# Mutational analysis of a minibinder against lectin MVL

The target is lectin MVL from Pseudoalteromonas, possibly a single domain of it: MATFKVNIPAGPIWDQKDAEEKAPAVAAAHQGKWTGQWNTVVESQMSVVEVELEVTNTGSNSFKTTVLAGPLWSNDEAQKIGKTIAASYGAEFTGEWKTIVNGVMSVIEIEYKF

The starting binder has 92 residues: NSDEPLTPFDALMILYFYDSILMIVLHAAQAGMYPDAIKAIEKGRREIKQLIRDVKKGKIEPNEAVDIGSAVSNDTLAETKRLVKEMRRARQ

This is the structural model for those sequences.
């Protein structure tokens, strides 16, 4: 099974203490491991955390992944917003979502078919 | 990024993920109104999309496509950071 490292958007991260609080949750939401590296890309708005992921979609002509959705407060909201976000990626929302940092960040699961 | 042989589907999965990352960062650059950074991100996204097409057509080896895609993604993020910093400095 192949692995790869990727810099995943985590929202704003203000310092190392904040990174250590947020990055493990972002990595876990993608079923990966945080490498300990992070970097602010758009000051005050977007940082990335480096995560090691496994390739788990072998032999399929579709692929599921998790993307940031901002704070989501209910399943009804997640189902509405998730469809819109998935469409912006050219993907479909699977209906699965999860809050990874209370009041701050949730993720949705999207699926590409190709 | 990977020493193991990848199938074309594996490479496509990884490349689409790189594009989704750049799209999220693009939205942040748009929110901050950083036009040079937006242009840099759009360029990186076009390069990832070309790699996707090349993998679908069998024109590039999957592992090579992912190696190039990784470099494009990381270089795009680094260039975005540099441009945002320059534009913030110019605004002060």
């Amino acid at each position: 099974m192949a692995t790869f490292k990727v810099n995943i958007p985590a929202g704003p991260i203000w310092d190392q203490k904040d990174a250590e609080e947020k990055a493990p949750a972002v990595a876990a939401a993608h079923q990966g491991k945080w490498t300990g590296q992070w970097n602010t890309v758009v000051e005050s708005q977007m940082s990335v955390v480096e995560v090691e992921l496994e390739v788990t979609n072998t032999g399929s002509n579709s692929f599921k992944t998790t993307v940031l959705a901002g704070p989501l407060w209910s399943n009804d909201e997640a189902q509405k917003i998730g469809k819109t976000i998935a469409a912006s990626y050219g993907a479909e929302f699977t209906g699965e979502w999860k809050t990874i940092v209370n009041g701050v960040m949730s993720v949705i699961e999207i699926e590409y078919k190709f | 990024n990977s020493d193991e042989p990848l199938t074309p589907f594996d490479a496509l999965m990884i490349l689409y993920f790189y594009d989704s990352i750049l799209m999220i960062v693009l939205h942040a650059a748009q929110a901050g109104m950083y036009p040079d950074a937006i242009k840099a991100i759009e360029k990186g996204r076009r390069e990832i999309k070309q790699l996707i097409r090349d993998v679908k057509k069998g024109k590039i080896e999957p592992n090579e496509a992912v190696d190039i895609g990784s470099a494009v993604s990381n270089d795009t993020l680094a260039e975005t950071k540099r441009l945002v910093k320059e534009m913030r400095r110019a605004r002060q």

The site consists mostly of target strands and adjoining loops. Binder helix 1 runs from the target loop around S60, across a hydrophobic surface that includes V6, F63 and F114, to target P9 and Y89. Binder helix 3 lies against target residues N39 to E43. All structures and binding effects described here are computed, not measured. Each mutant is made from and compared with the template, the best design up to that point.

## 1. Y18H and A29R

In binder helix 1, Y18 rests on target V6, while A29 grazes target V42. Predicted affinity falls sharply, and the starting design remains the template. The mutant cannot be placed reliably on the target, so no contacts explain the result. A more polar ring at position 18 or a bulky cation at 29 could each suit the nearby valines poorly.

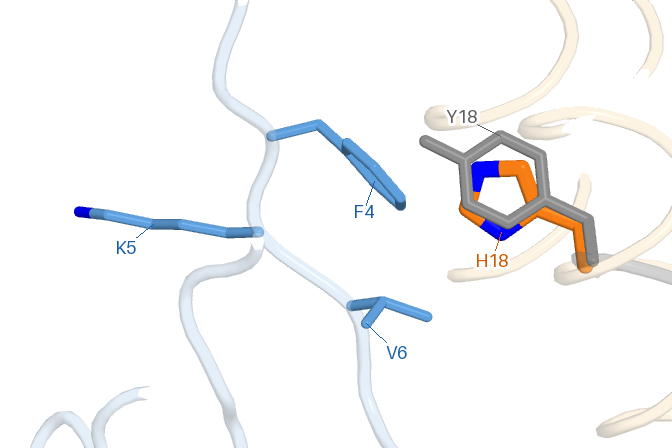
Y18H, with the mutant laid onto the template's pose, is shown by target F4, K5 and V6 (old side chain gray, new one orange, target residues blue). In every panel, a dashed line is a polar contact in that particular model; the text goes by what most predictions agree on, which may be fewer bonds.

## 2. F9N

Binder F9, near the start of helix 1, lies against target G59, S60, N61 and F114. With asparagine here, predicted affinity rises, and F9N enters the template. The new side chain still touches target S60 and F114 and adds a hydrogen bond to the S60 backbone, although binder E4 loses contacts at the target's N terminus. An exposed loop backbone probably suits a small amide better than an aromatic ring.

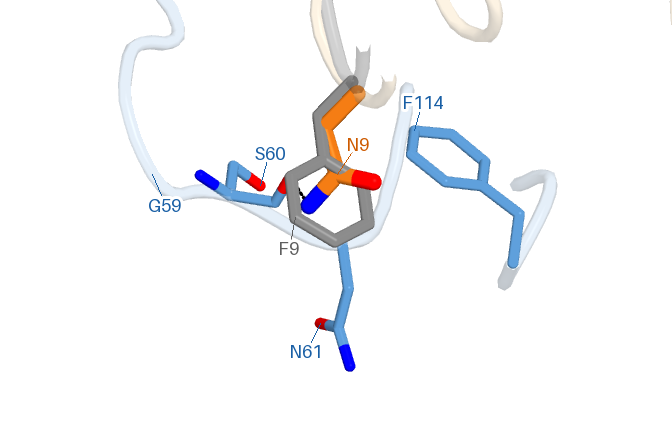
F9N is shown with target G59, S60, N61 and F114.

## 3. F17Y and T80Y

F17 in binder helix 1 sits among target F4, V6, I8, H30, L53 and F63, and T80 in helix 3 touches target V41. The pair causes a large fall in predicted affinity and is discarded. Y17 forms a hydrogen bond with target H30 but leaves I8. Y80 reaches target V42, while binder A28 loses target V42 and M46. A hydroxyl in a largely nonpolar pocket may be costly, or the ring at position 80 may crowd the interface.

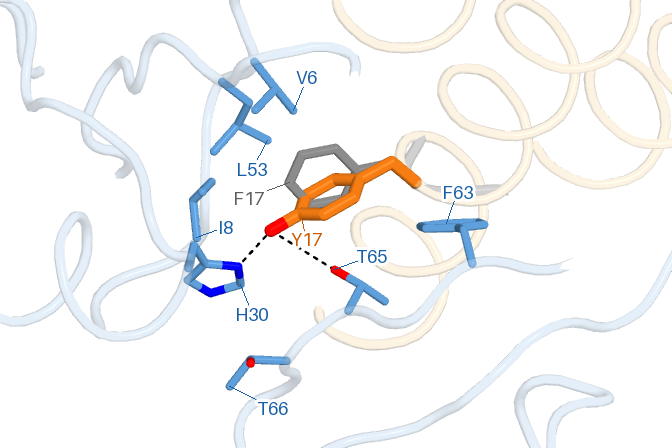
F17Y is shown among target V6, I8, H30, L53, F63 and T65.

## 4. N9V and D10N

Binder N9 donates a hydrogen bond to the target S60 backbone, and its neighbor D10 contacts target V55. Predicted affinity falls, so the template stands. N10 preserves the contact with target V55, whereas V9 only brushes target S60 and no longer meets F114. Valine's inability to form the side-chain hydrogen bond is the likelier cause, though the lost charge at position 10 may contribute.

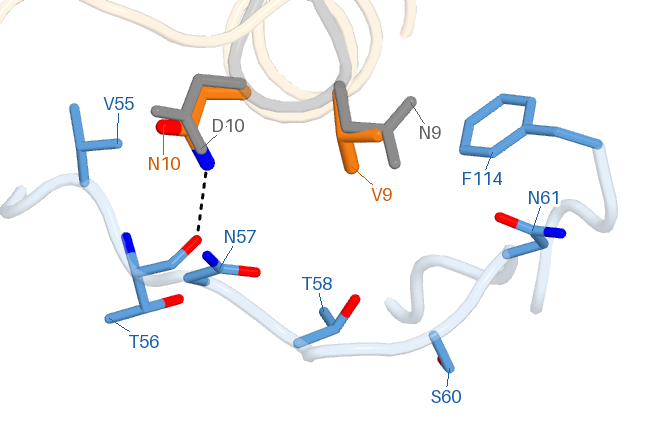
N9V and D10N appear beside target V55, N57, S60 and F114.

## 5. I24Q and N74L

I24 in binder helix 1 contacts target P9, V67 and Y89, and N74 in helix 3 forms a hydrogen bond with target N7. Predicted affinity rises substantially, and both mutations are carried forward. Q24 retains the isoleucine's partners and adds a hydrogen bond to the backbone of target L68, while L74 hardly reaches target N7. Binder H27 and A28 gain contacts with target Y89 and Q45, respectively. Glutamine plausibly helps by packing with its methylenes while its amide satisfies a backbone group, but this mutant does not separate the two changes.

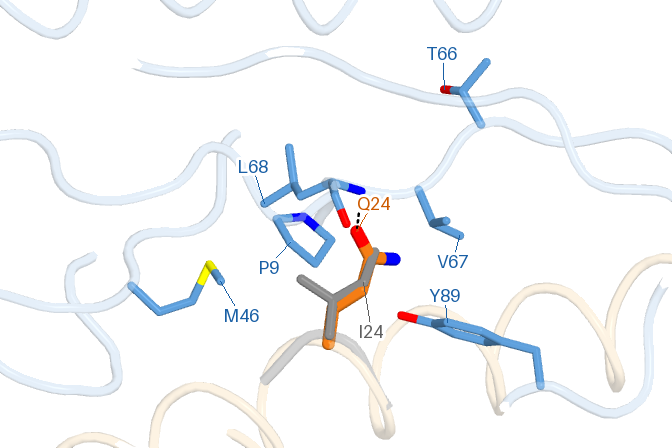
I24Q is shown with target P9, V67, L68 and Y89.

## 6. Q24E and V25I

Binder Q24 bonds to the target L68 backbone, and V25 lies just within reach of target P9, V41, V42 and M46. Predicted affinity is essentially unchanged, and the template is retained. E24 reproduces the glutamine's contacts, hydrogen bond included, and I25 settles against target P9. Glutamate has nearly the same shape as glutamine and can also accept a hydrogen bond, which may explain the tolerance.

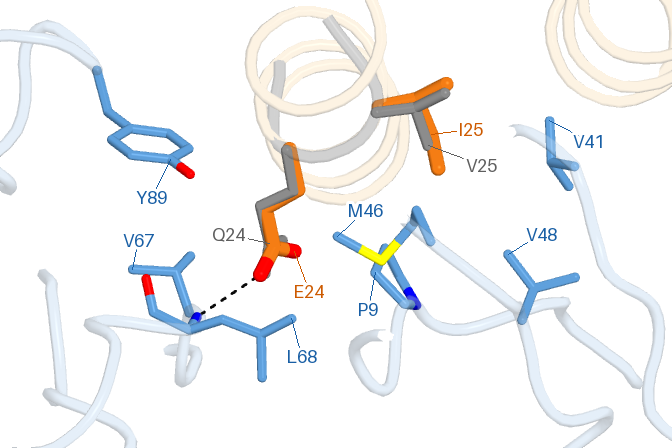
Q24E and V25I appear with target P9, V41, M46, V67, L68 and Y89.

## 7. N1Y and Y34A

The binder's terminal N1 has no lasting target contact, while Y34, in a binder loop, leans on target V42. Predicted affinity holds about level, and neither mutation is kept. Y1 only skims target V55, and A34 has no stable partner. The ring at position 34 therefore seems to contribute little.

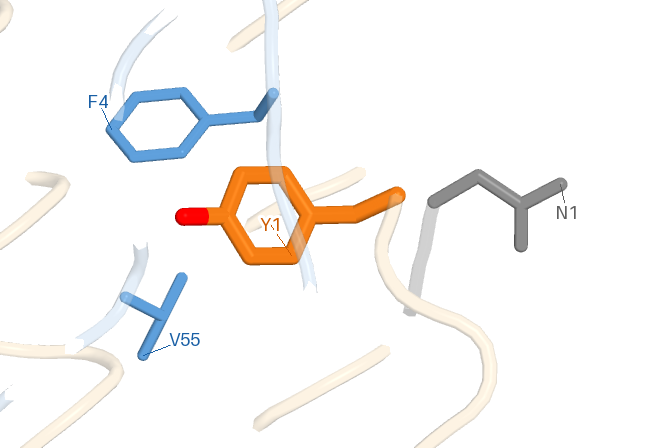
N1Y is shown near target F4 and V55.

## 8. I14V

In the current template, I14 of binder helix 1 makes no persistent contact with the target. Shortening it leaves predicted affinity much the same, and the template keeps isoleucine. V14 is similarly disengaged, so the deleted carbon probably does little for the interface.

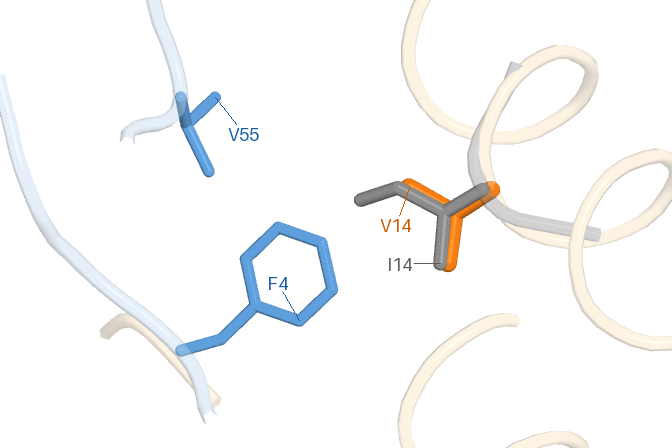
I14V is drawn with target F4 and V55.

## 9. Y16R

Y16 in binder helix 1 lies against the aromatic target residues Y112 and F114. Predicted affinity falls with arginine, which is not adopted. R16 touches target Y112 but not F114, and binder N9 and S20 lose their packing against target S60 and Y112, respectively. A flexible, charged side chain apparently covers this patch less well than a ring.

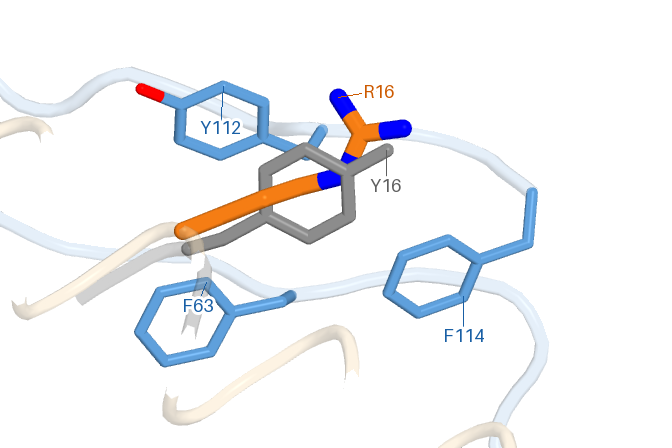
Y16R is shown beside target F63, Y112 and F114.

## 10. Y34I and L74Q

Binder Y34 contacts target V42, and L74 makes only glancing contact with target N7. There is no appreciable change in predicted affinity, and the template stays. I34 scarcely meets target V42, Q74 has no steady partner, and binder K81 loses its hydrogen bond to the target T40 backbone. Both mutated positions appear peripheral, which indirectly favors I24Q as the main source of the gain in mutant 5.

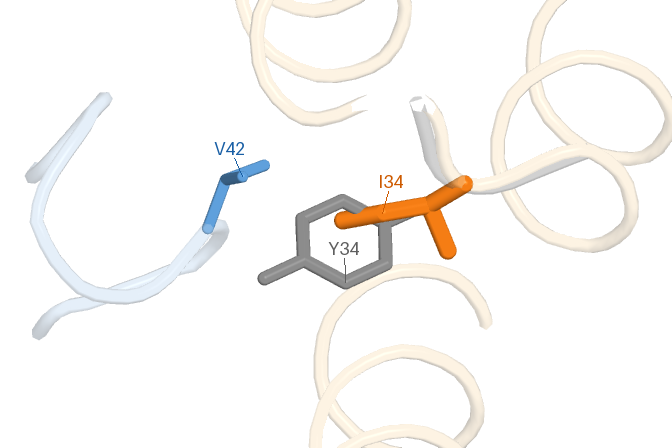
Y34I is shown next to target V42.

## 11. Y18V and T80Y

Binder Y18 now touches target V6 only lightly, and T80 rests on target V41. Predicted affinity falls steeply, and both mutations are dropped. V18 makes no stable contact, while Y80 stays on target V41 and forms a hydrogen bond to its backbone. Contacts shift along helix 1, where binder F17 loses target V6 and binder H27 loses target Y89. Both mutants containing T80Y fare poorly, suggesting that its bulk disturbs the fit, but so do both that replace Y18, and the cause remains unresolved.

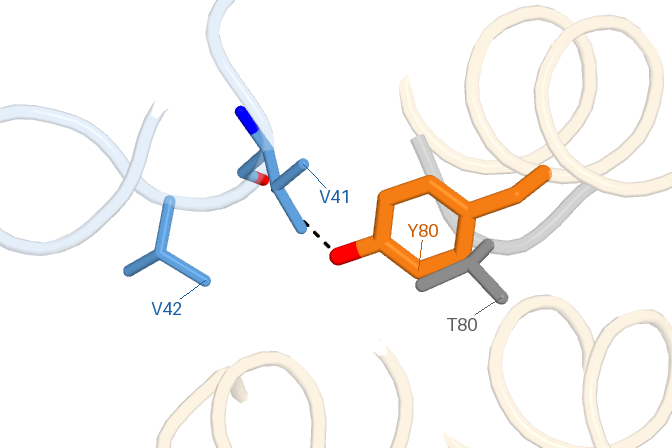
T80Y is drawn with target V41 and V42.

## 12. K56E and K81I

K56 in binder helix 2 grazes target F114. K81 in helix 3 lies across target V41 and forms hydrogen bonds with target N39 and the T40 backbone. The result is a fall in predicted affinity, so both lysines stay. I81 still contacts target V41 but cannot form either bond, and E56 has no steady contact. The lost polar interactions at position 81 are a likely reason, although the charge reversal at 56 cannot be excluded.

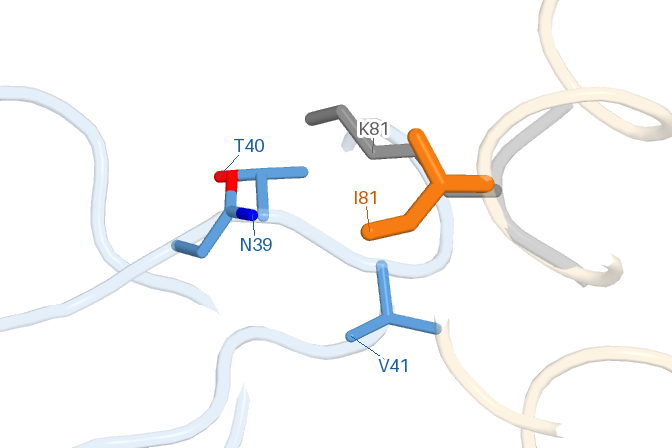
K81I is shown with target N39, T40 and V41.

## 13. Y16M and Q24M

Binder Y16 covers target Y112 and F114, while Q24 contacts target P9, V67 and Y89 and bonds to the L68 backbone. With methionine at both positions, predicted affinity falls by a wide margin, and the template is unchanged. M16 keeps both aromatic partners. M24 touches target P9, V67 and L68 but loses Y89 and the hydrogen bond. This supports a need for a polar tip at position 24, though removing the ring at 16 may add to the penalty.

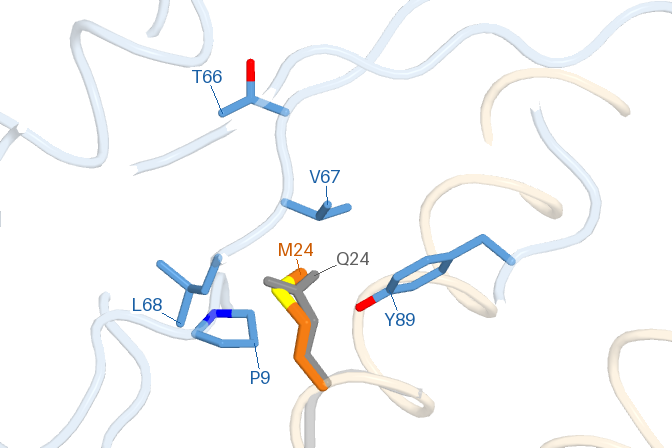
Q24M appears among target P9, T66, V67, L68 and Y89.

## 14. Y16F and V25I

Binder Y16 sits on target Y112 and F114, and V25 loosely borders target P9, V41, V42 and M46. Predicted affinity hardly moves, and neither change is carried forward. F16 keeps the tyrosine's contacts, and I25 remains at the fringe of the interface. Taken with Y16R, this suggests that the ring at position 16 matters more than its hydroxyl.

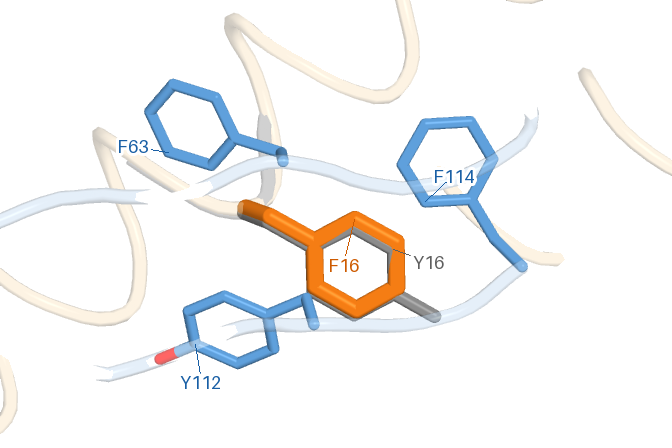
Y16F is shown beside target F63, Y112 and F114.

## 15. V25Q

Binder V25, with its marginal contacts to target P9, V41, V42 and M46, is here mutated alone. Predicted affinity falls sharply, and valine is retained. Q25 finds no steady partner, binder S20 loses target Y112, and binder K81 loses its bond to the target T40 backbone. Valine's light contacts do not readily explain so large an effect. Since isoleucine is tolerated, an unsatisfied amide in nonpolar surroundings may disturb how the helices sit.

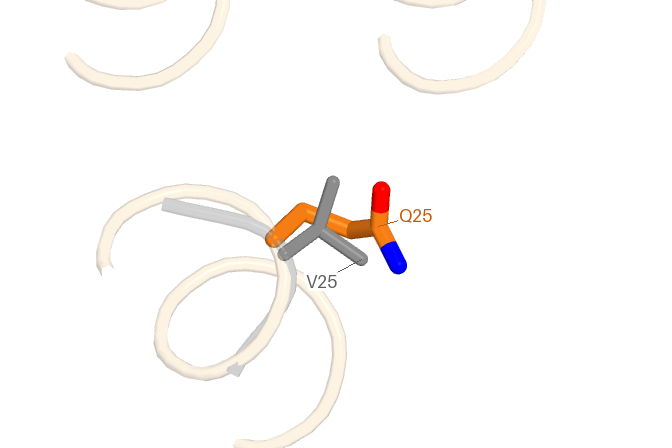
V25Q is shown with the template laid onto the mutant's pose, and no target residue is near enough to draw.

## 16. M13S and F17L

In binder helix 1, M13 contacts target F63 and F114, and F17 contacts target V6, I8, H30, L53 and F63. Predicted affinity rises, and both mutations join the template. S13 keeps target F63, L17 lies against target F4, V6 and F63, and binder I21 gains target I8. The smaller side chains may let the helix settle more comfortably, but the contacts offer no clear explanation, and neither mutation is tested alone.

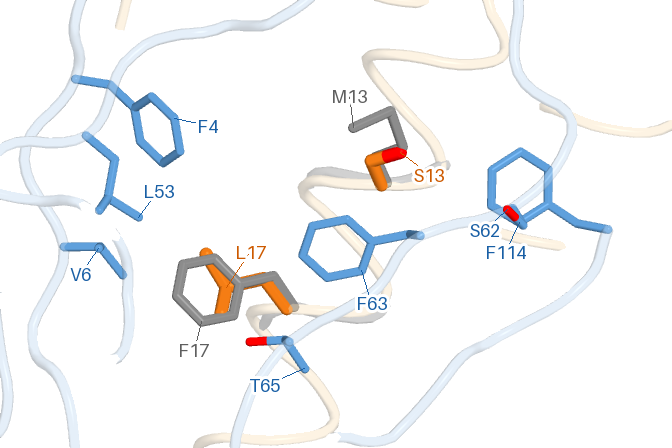
F17L and M13S are shown with target F4, V6, L53, F63 and F114.

## Final design and target preferences

Mutant 16 is the best design overall, with a confidently modelled interface and predicted affinity far above that of the start. It carries F9N, M13S, F17L, I24Q and N74L: NSDEPLTPNDALSILYLYDSILMQVLHAAQAGMYPDAIKAIEKGRREIKQLIRDVKKGKIEPNEAVDIGSAVSLDTLAETKRLVKEMRRARQ

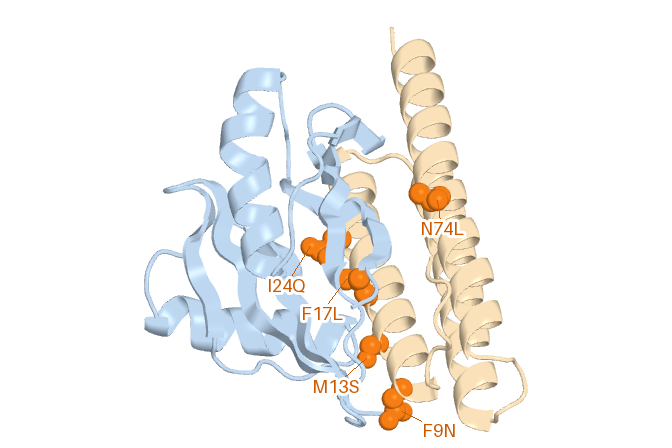
The final complex is shown with the target in pale blue, the binder in pale orange and side chains that differ from the start as orange spheres.

The predictions favor a largely hydrophobic face on binder helix 1, flanked by polar side chains that reach the target backbone. Asparagine at binder position 9 bonds to target S60, and glutamine or glutamate at 24 bonds to target L68. Between them, the models favor an aromatic ring at 16 against target Y112 and F114, and leucine at 17 together with serine at 13 near target F63. Binder position 25 suits valine or isoleucine. On helix 3, the favored design keeps a small threonine at 80 on target V41 and a lysine at 81 that bonds to target N39 and T40. Binder positions 1, 14, 34 and 74 appear more permissive.

The clearest changes to avoid, each predicted to weaken binding on its own, are arginine at 16 and glutamine at 25. Evidence from paired mutations also argues, less firmly, against giving up the hydrogen bonds at 9, 24 or 81, placing tyrosine at 17 or 80, and replacing binder Y18.